The target, large ribosomal subunit protein eL22: MSKGSSGGGAMKGGKKKGATFVIDCSKPVEDKIMEIASLEKFLQERIKVGGKAGALGDSVTVTRDKTKITVTSDTTFSKRYLKYLTKKYLKKNNVRDWLRVISSNKDRNVYELRYFNIAENEAEEED

The starting design, a 78-residue minibinder: ESRLMRRYRRAGRRLAGDPDARQIFEKLMSANRDYAAALAEYRRSGGGDPEARRAYERAKLSRLIFMRTFRKIIRRNQ

A model of the two together, with the target as the first chain:
Amino acid sequence: MSKGSSGGGAMKGGKKKGATFVIDCSKPVEDKIMEIASLEKFLQERIKVGGKAGALGDSVTVTRDKTKITVTSDTTFSKRYLKYLTKKYLKKNNVRDWLRVISSNKDRNVYELRYFNIAENEAEEED
Amino acid sequence: ESRLMRRYRRAGRRLAGDPDARQIFEKLMSANRDYAAALAEYRRSGGGDPEARRAYERAKLSRLIFMRTFRKIIRRNQ
């Protein structure tokens, strides 16, 4: 983010040129169902800027913080596009059957990865 | 080792040429090792260590998810 920040010397506000979105992967990462670095890399490689995947430059930044992915964009980058890519990741990693990408009730800019269909799977017993 | 796990190991060798099957099999084997370690630690604590219990329960869930995922792959490739 190069300009448009607050001039008052206060902490960074929400005043950014584009948008910031978060994917909260806490549950599947803590359960070792997925690795946060794997999703980070997938997004860095698959996000298209100017029609070209992986050419993020200064326009899109993908970072991770333990169990969360943050995507900051100066360009036209939609929350739905992030959801689409995240679903693609879950399918590629064969966990789409157990995880859904859900908008957070508390923050419109946050998706959460939530389990579904787990009770049914628990009913299938091991020996 | 359970009969089901022995079946999965054999299927893992049989399906090693399929990238999806190989990925999930490796995750299942890793989750199974983590489960065994977490169960052993939980038992060593006598059931009184909440952190050991949580680790055991998480490892059990991970193992279950990958066992079920791998079974779907086996059925798809029979």
């Amino acid at each position: 983010m190069s300009k448009g920040s607050s001039g008052g010397g206060a902490m960074k506000g929400g005043k950014k040129k584009g948008a910031t979105f978060v994917i909260d992967c806490s549950k599947p990462v803590e359960d070792k169902i997925m690795e946060i670095a794997s999703l980070e890399k997938f997004l860095q490689e698959r996000i298209k800027v100017g029609g070209k995947a992986g050419a993020l430059g200064d326009s899109v930044t993908v970072t991770r913080d333990k169990t969360k992915i943050t995507v900051t964009s100066d360009t036209t980058f939609s929350k739905r596009y992030l959801k689409y890519l995240t679903k693609k990741y879950l399918k590629k990693n064969n966990v789409r059957d157990w995880l859904r990408v859900i908008s957070s009730n508390k923050d419109r800019n946050v998706y959460e990865l939530r389990y579904f269909n787990i009770a049914e799977n628990e009913a299938e017993e091991e020996d | 080792e359970s009969r089901l796990m022995r079946r999965y190991r054999r299927a893992g060798r049989r399906l090693a040429g399929d990238p999806d099957a190989r990925q999930i099999f490796e995750k299942l084997m890793s989750a199974n090792r983590d489960y065994a370690a977490a169960l052993a630690e939980y038992r060593r604590s006598g059931g009184g260590d909440p952190e050991a219990r949580r680790a055991y329960e998480r490892a059990k869930l991970s193992r279950l998810i990958f066992m079920r995922t791998f079974r779907k792959i086996i059925r798809r490739n029979q």

The site on the target combines a hydrophobic patch (Ile33, Trp98, Tyr115 and Ile118) with polar neighbors such as Asp31, Asn94 and Asp97, and an acidic tail ending at Asp127. The binder meets it mainly with its third helix, helped by the second. Every structure and every change in binding here comes from computation, not experiment. Each mutant alters the binder and is compared with the current lead, initially the starting design.

Is the Arg63→His mutant a weaker or stronger partner for the target?

Prediction: Apparently neither. Arg63, in helix 3, has no lasting contact, and histidine only grazes the target's Glu125. The binder's Arg68 gains a salt bridge to the target's Glu120, while its Leu64 leaves the target's Glu122. We keep arginine.

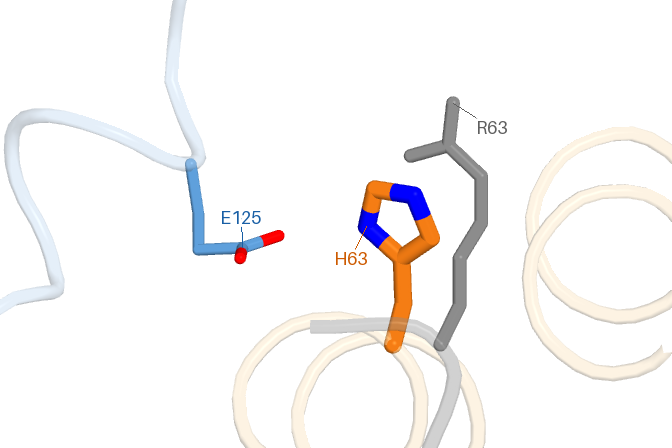
Arg63→His near the target's Glu125, with the old side chain gray, the new one orange and target residues blue. Only one of the repeated predictions is pictured each time, with dashes for its possible hydrogen bonds; the text follows the consensus of the predictions, so the two can differ.

Suppose we can afford only mutants that improve binding. Does Lys72→Pro qualify?

Prediction: It doesn't; binding falls sharply. Lys72 forms a salt bridge with the target's Asp97, and the mutant cannot be placed reliably. Proline removes the charge and lacks a backbone NH, so it probably disturbs helix 3 too. Lysine stays.

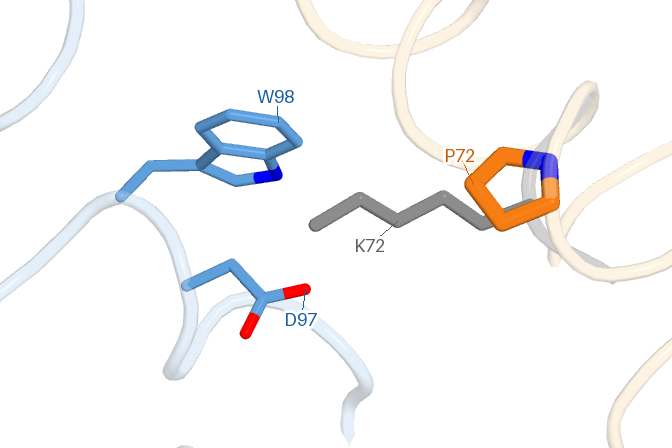
Lys72→Pro laid onto the earlier pose, with the target's Asp97 and Trp98.

Good or bad for binding: Arg3→Leu?

Prediction: Neither good nor bad. Arg3, in helix 1, makes a backbone hydrogen bond with the target's Asp127; leucine makes no regular contact. That link to the very end of the tail seems dispensable. The lead is unchanged.

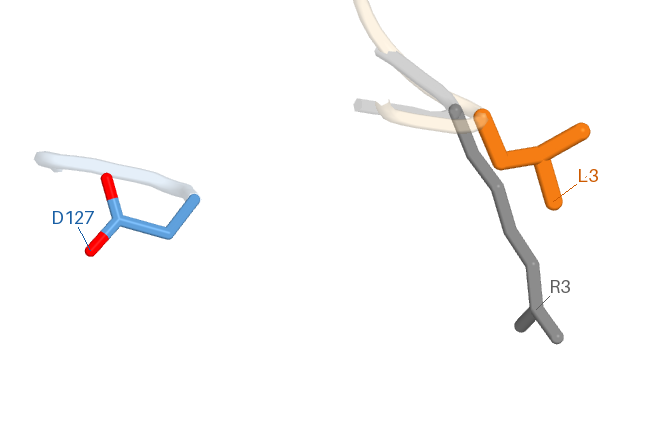
Arg3→Leu beside the target's Asp127.

How would you rate Lys27→Gln?

Prediction: Harmful, most likely. Lys27, in helix 2, just brushes the target's Asn93. Glutamine loses that touch, and the binder's Leu64 leaves the target's Glu122, as it did harmlessly before. These contacts explain little, though positive charge may help near an acidic site. We retain lysine.

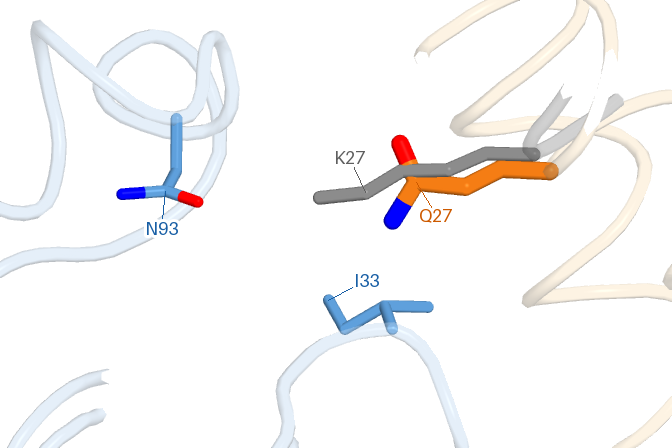
Lys27→Gln with the target's Ile33 and Asn93.

Say we are deciding whether to order Arg68→Met with Arg71→Phe. Does it bind better or worse than the current lead?

Prediction: Neither, it's about the same. In helix 3, Arg68 lies against the target's Trp98 and hydrogen-bonds to its Asn121; methionine keeps Trp98 and trades Asn121 for Ile118. Phenylalanine gives up Arg71's salt bridge to the target's Glu124 and finds no replacement. Hydrophobic packing may offset the polar losses. Neither substitution is kept.

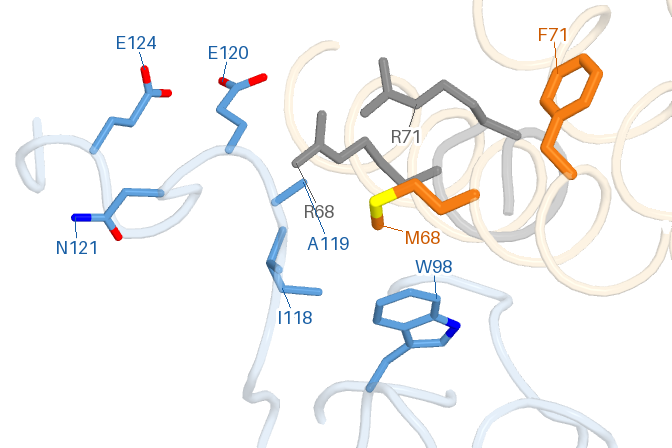
Arg68→Met and Arg71→Phe, with target residues including Trp98, Ile118, Asn121 and Glu124.

What do Arg58→Tyr and Leu61→Ile together do to binding?

Prediction: Decline, and a steep one. Along helix 3, Arg58 rests against the target's Asp31 and Leu61 against its Tyr115, but the mutant has no dependable placement. Lost charge or isoleucine's branching near the backbone could be responsible; we cannot separate them. Both are discarded.

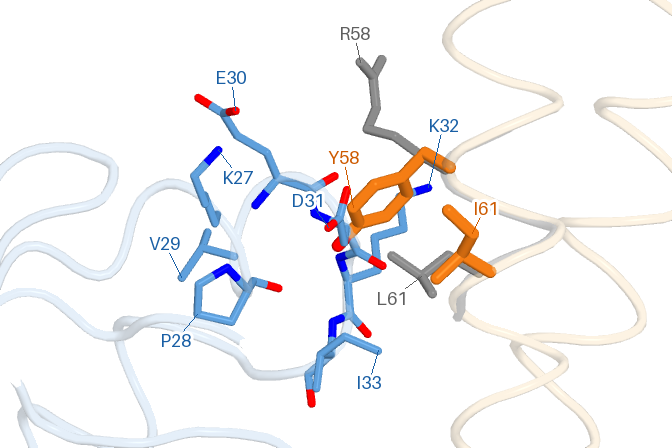
Arg58→Tyr and Leu61→Ile laid onto the earlier pose, with the target's stretch from Lys27 to Ile33.

Does Gly12→Ala make a weaker or stronger partner?

Prediction: Stronger, it appears. Neither residue at this helix 1 position touches the target, though the binder's Leu4 now meets the target's Glu126. Alanine favors a helix far more than glycine does, so a steadier fold is a plausible cause. This mutant becomes the current lead.

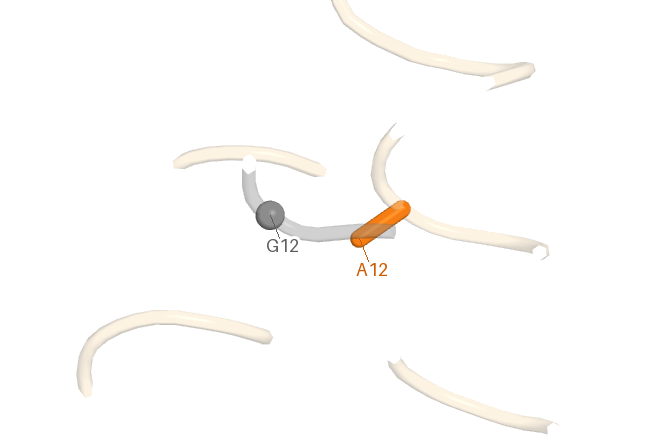
Gly12→Ala, with no target residue near enough to draw.

On a budget reserved for improvements, does Ile65→Met qualify?

Prediction: It doesn't; binding drops a long way. Ile65, in helix 3, nestles among the target's Ile33, Trp98, Tyr115 and Ile118. With methionine, no trustworthy complex emerges. Both are hydrophobic, so the patch apparently cares about shape and prefers the compact, branched side chain. Isoleucine stays.

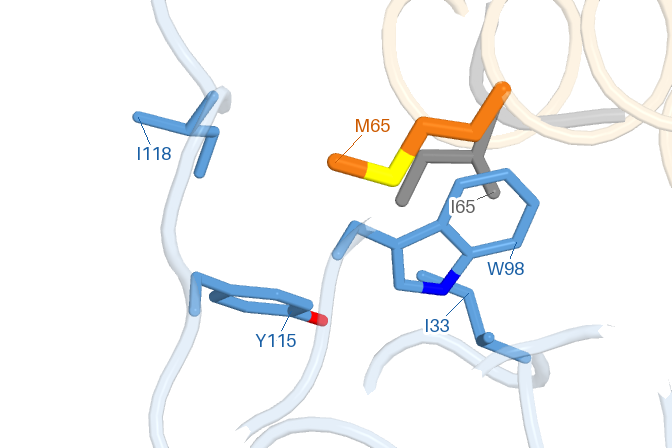
Ile65→Met among the target's Ile33, Trp98, Tyr115 and Ile118.

Is Ser62→Gln good or bad for binding?

Prediction: Bad. Ser62, in helix 3, skims the target's Asp31, Lys32 and Ile33. Glutamine hydrogen-bonds to the Lys32 backbone and presses against Ile33. Elsewhere, the binder's Met67 gains the target's Glu125 and its Leu4 loses Glu126. Despite the new contacts, a long polar side chain may be awkward in this close space. We pass it over.

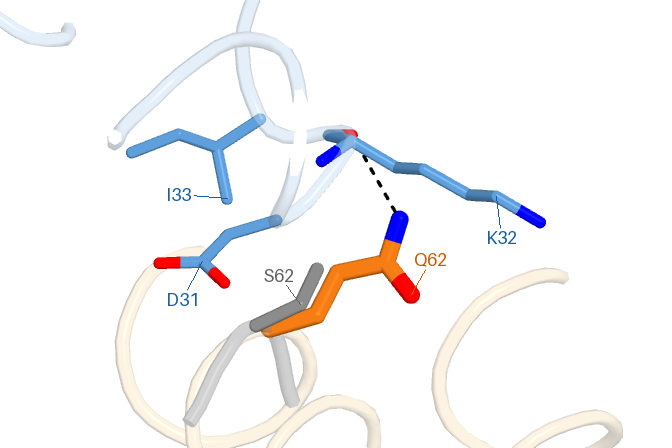
Ser62→Gln beside the target's Asp31, Lys32 and Ile33.

What rating would you give Ser2→Glu with Thr69→Ala?

Prediction: Harmful, most likely. Near the binder's N-terminus, glutamate loses Ser2's hydrogen bond to the target's Asp127 and brings like charges together. In helix 3, alanine loses Thr69's hydrogen bond to the target's Trp98 and only grazes its Asn94. The binder shifts: its Asp20 and Ile24 release Asn94, while its Leu61, Ser62 and Arg68 find new contacts with the target's Trp98, Asp31 and Asp97, respectively. Either substitution could be the cause, and neither is kept.

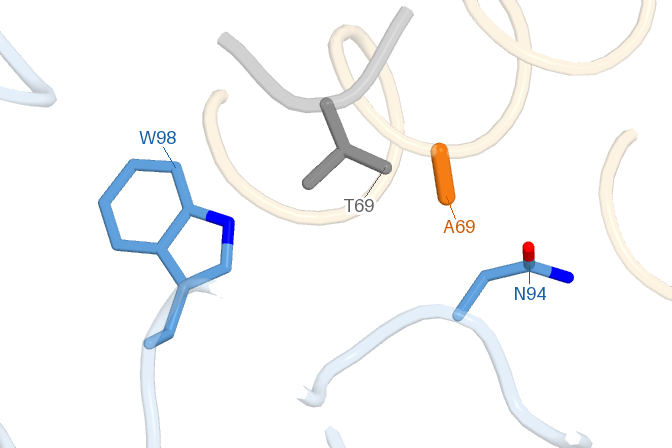
Thr69→Ala with the target's Asn94 and Trp98.

Before we order Leu4→Tyr, does it bind better or worse than the current lead?

Prediction: Neither, it's much the same. Leu4, in helix 1, leans on the target's Glu126, whereas tyrosine merely brushes its Asp127; the binder's Leu64 picks up the target's Glu125. Contacts along this tail seem interchangeable. Leucine remains.

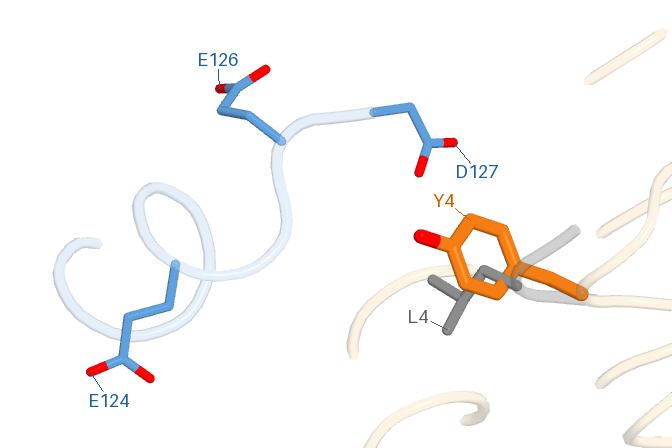
Leu4→Tyr near the target's Glu124, Glu126 and Asp127.

Which word describes the effect of Leu4→Arg with Ile65→Phe?

Prediction: Decline, a large one. Leu4 touches the target's Glu126 and Ile65 fills its hydrophobic patch, but this mutant finds no convincing position. The bulky phenylalanine is the likelier cause, since position 65 rejected methionine while position 4 tolerated tyrosine, though the pair cannot prove it. We drop both.

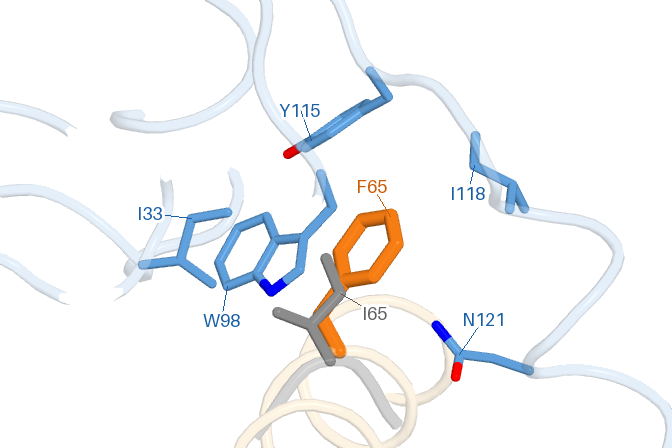
Ile65→Phe with the target's Ile33, Trp98, Tyr115, Ile118 and Asn121.

Is the Ser62→Ala mutant a weaker or stronger partner?

Prediction: Stronger, it appears. Alanine keeps serine's light touch on the target's Asp31 and Ile33, loses Lys32 and adds no contact. Taken with glutamine's result, this suggests that a small, nonpolar, helix-favoring residue suits the spot. Ala62 joins Ala12 in the current lead.

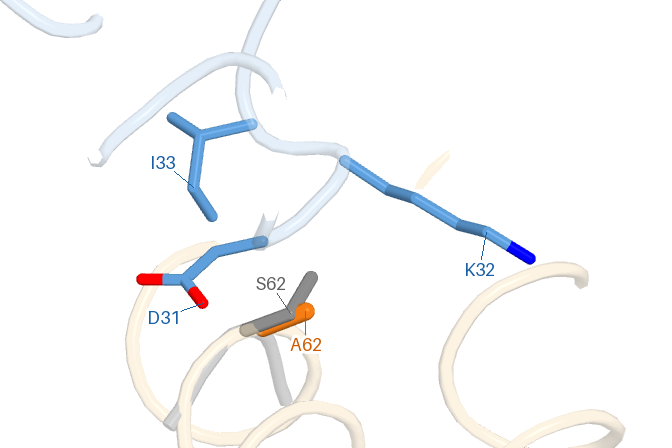
Ser62→Ala beside the target's Asp31, Lys32 and Ile33.

If only improvements get funded, does Glu26→Pro with Arg68→Leu qualify?

Prediction: It qualifies; binding goes up. Position 26, in helix 2, is out of contact before and after. Leucine, like Arg68, lies against the target's Trp98, offering its ring an uncharged partner. The pose shifts, and the binder's Gln23 gains a hydrogen bond to the target's Lys92 backbone and contact with its Asn93. Proline might reshape helix 2, but neither substitution can claim the credit alone. Both enter the current lead.

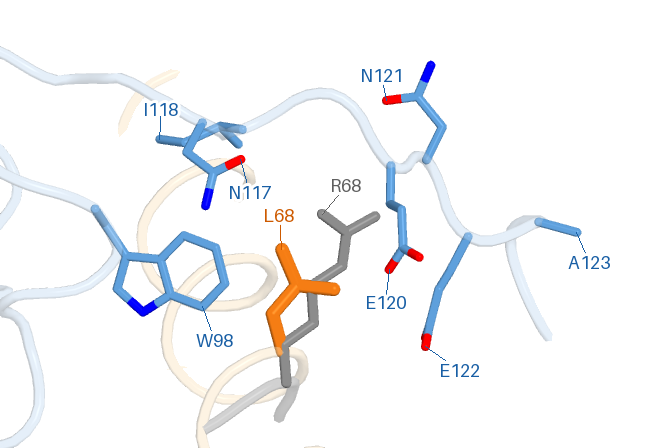
Arg68→Leu with target residues including Trp98, Ile118 and Asn121.

Good or bad for binding: Lys60→Arg?

Prediction: Neither good nor bad. Lys60, in helix 3, has no persistent partner. Arginine forms a salt bridge with the target's Glu122, which the binder's Leu64 also touches. An exposed ion pair competes with water, which may explain why it buys nothing. Lysine stays.

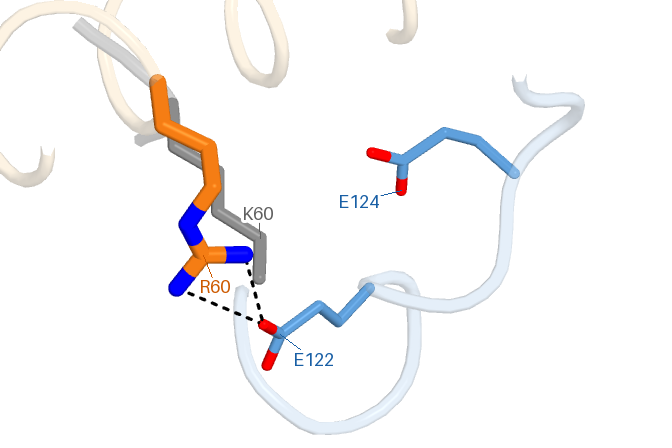
Lys60→Arg near the target's Glu122 and Glu124.

How does Thr69→Ile rate?

Prediction: Very harmful, most likely. Thr69 sits against the target's Asn94 and hydrogen-bonds to its Trp98. Isoleucine touches both but has no hydroxyl for that bond, and the binder's Gln23 loses its hold on the target's Lys92, Asn93 and Asn94. The alanine-containing mutant also lost the Trp98 bond and fared worse, so the hydroxyl probably matters. We keep threonine.

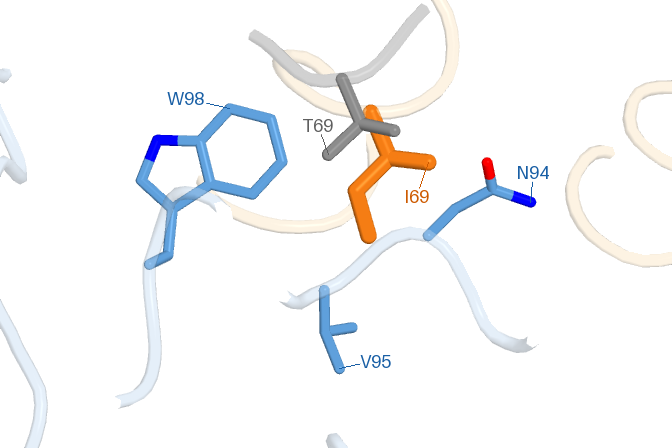
Thr69→Ile with the target's Asn94, Val95 and Trp98.

Would an order of Tyr35→Asn with Arg71→Asn bring us a better or worse binder?

Prediction: Much worse; binding drops. In the current lead, Arg71 forms a salt bridge with the target's Glu122, which asparagine loses. Position 35, in helix 2, contacts the target in neither form. The pose moves, and the binder's Arg58 loses its bridge to the target's Glu30. Since an earlier mutant tolerated losing Arg71, removing Tyr35 may unsettle the fold, but that is untested alone. Neither is kept.

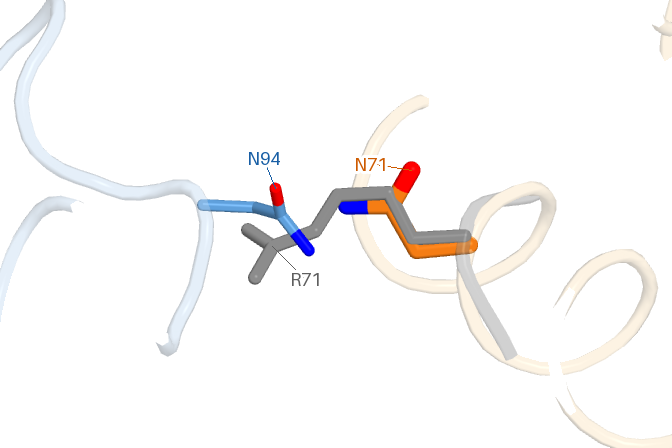
Arg71→Asn, with the old binder laid onto the new pose and the target's Asn94 drawn.

What is the binding consequence of Ala55→Glu?

Prediction: None. Neither residue at this helix 3 position engages the target, so the added charge presumably sits harmlessly in solvent. Alanine remains.

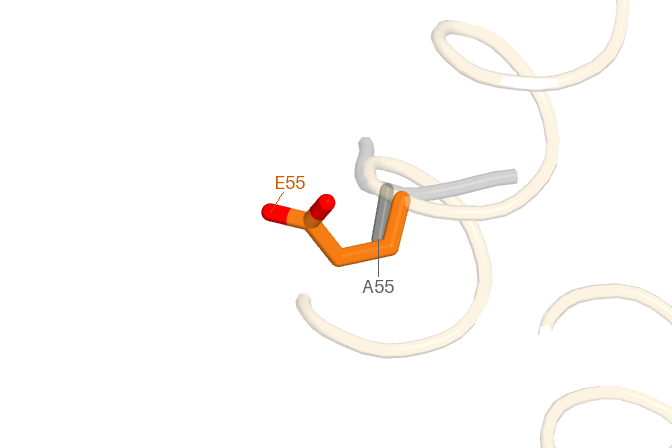
Ala55→Glu, with no target residue close enough to show.

Does Leu61→Tyr give a weaker or stronger partner?

Prediction: Far weaker, it appears. Leucine and tyrosine both rest against the target's Tyr115 and Ile118, so the contacts alone do not explain it. The larger, polar-tipped ring may fit poorly; with the failed isoleucine-containing mutant, this hints at a need for leucine's shape. Leucine stays.

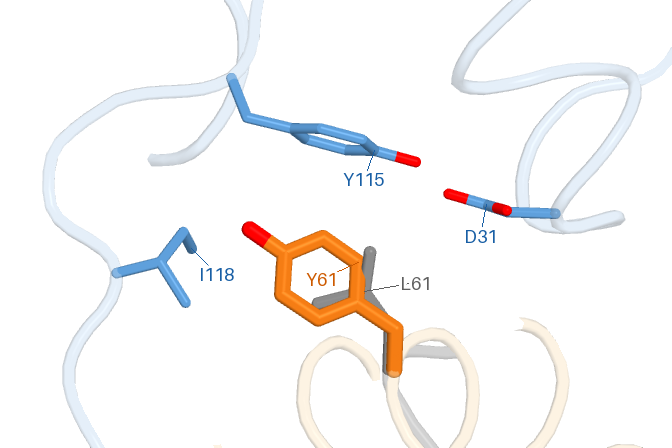
Leu61→Tyr with the target's Asp31, Tyr115 and Ile118.

The best design overall carries Gly12→Ala, Glu26→Pro, Ser62→Ala and Arg68→Leu. Its modelled interface is confident, and it is predicted to bind far better than the starting design.

Its sequence: ESRLMRRYRRAARRLAGDPDARQIFPKLMSANRDYAAALAEYRRSGGGDPEARRAYERAKLARLIFMLTFRKIIRRNQ

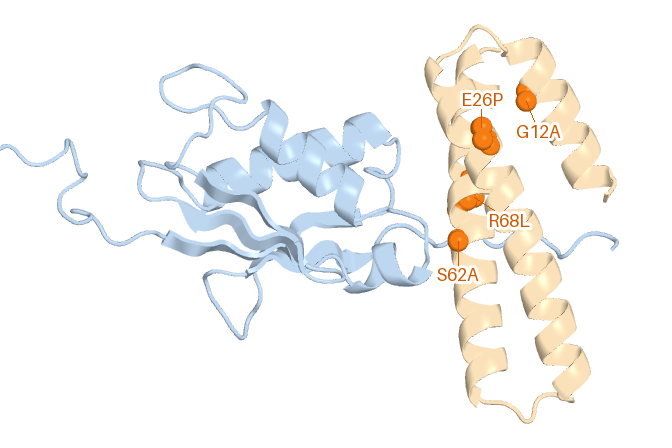
The final complex, with the target pale blue, the binder pale orange and side chains that differ from the start as orange spheres.

So what does this target want? The predictions favor closely fitted hydrophobic side chains on helix 3: the binder's Ile65 at the center of the patch, Leu61 against the target's Tyr115 and Ile118, and leucine at 68, introduced alongside Pro26, against its Trp98. The binder's Phe66, never varied, covers the target's Ile33.

Around that core, they favor keeping Thr69's hydroxyl for the target's Trp98, and the binder's Asp20, Gln23 and Ile24 around the target's Asn94. The binder's Arg58 pairs with the target's Glu30 and Asp31, its Arg71 with Glu122 and its Lys72 with Asp97, though no mutant isolates the worth of those charges. Lysine is preferred over glutamine at 27, and small, helix-friendly alanine at 12 and 62.

The predictions argue against reshaping positions 61 and 65, enlarging 62, removing the hydroxyl at 69 or putting proline at 72. They also give little reason to chase extra contacts with the acidic tail.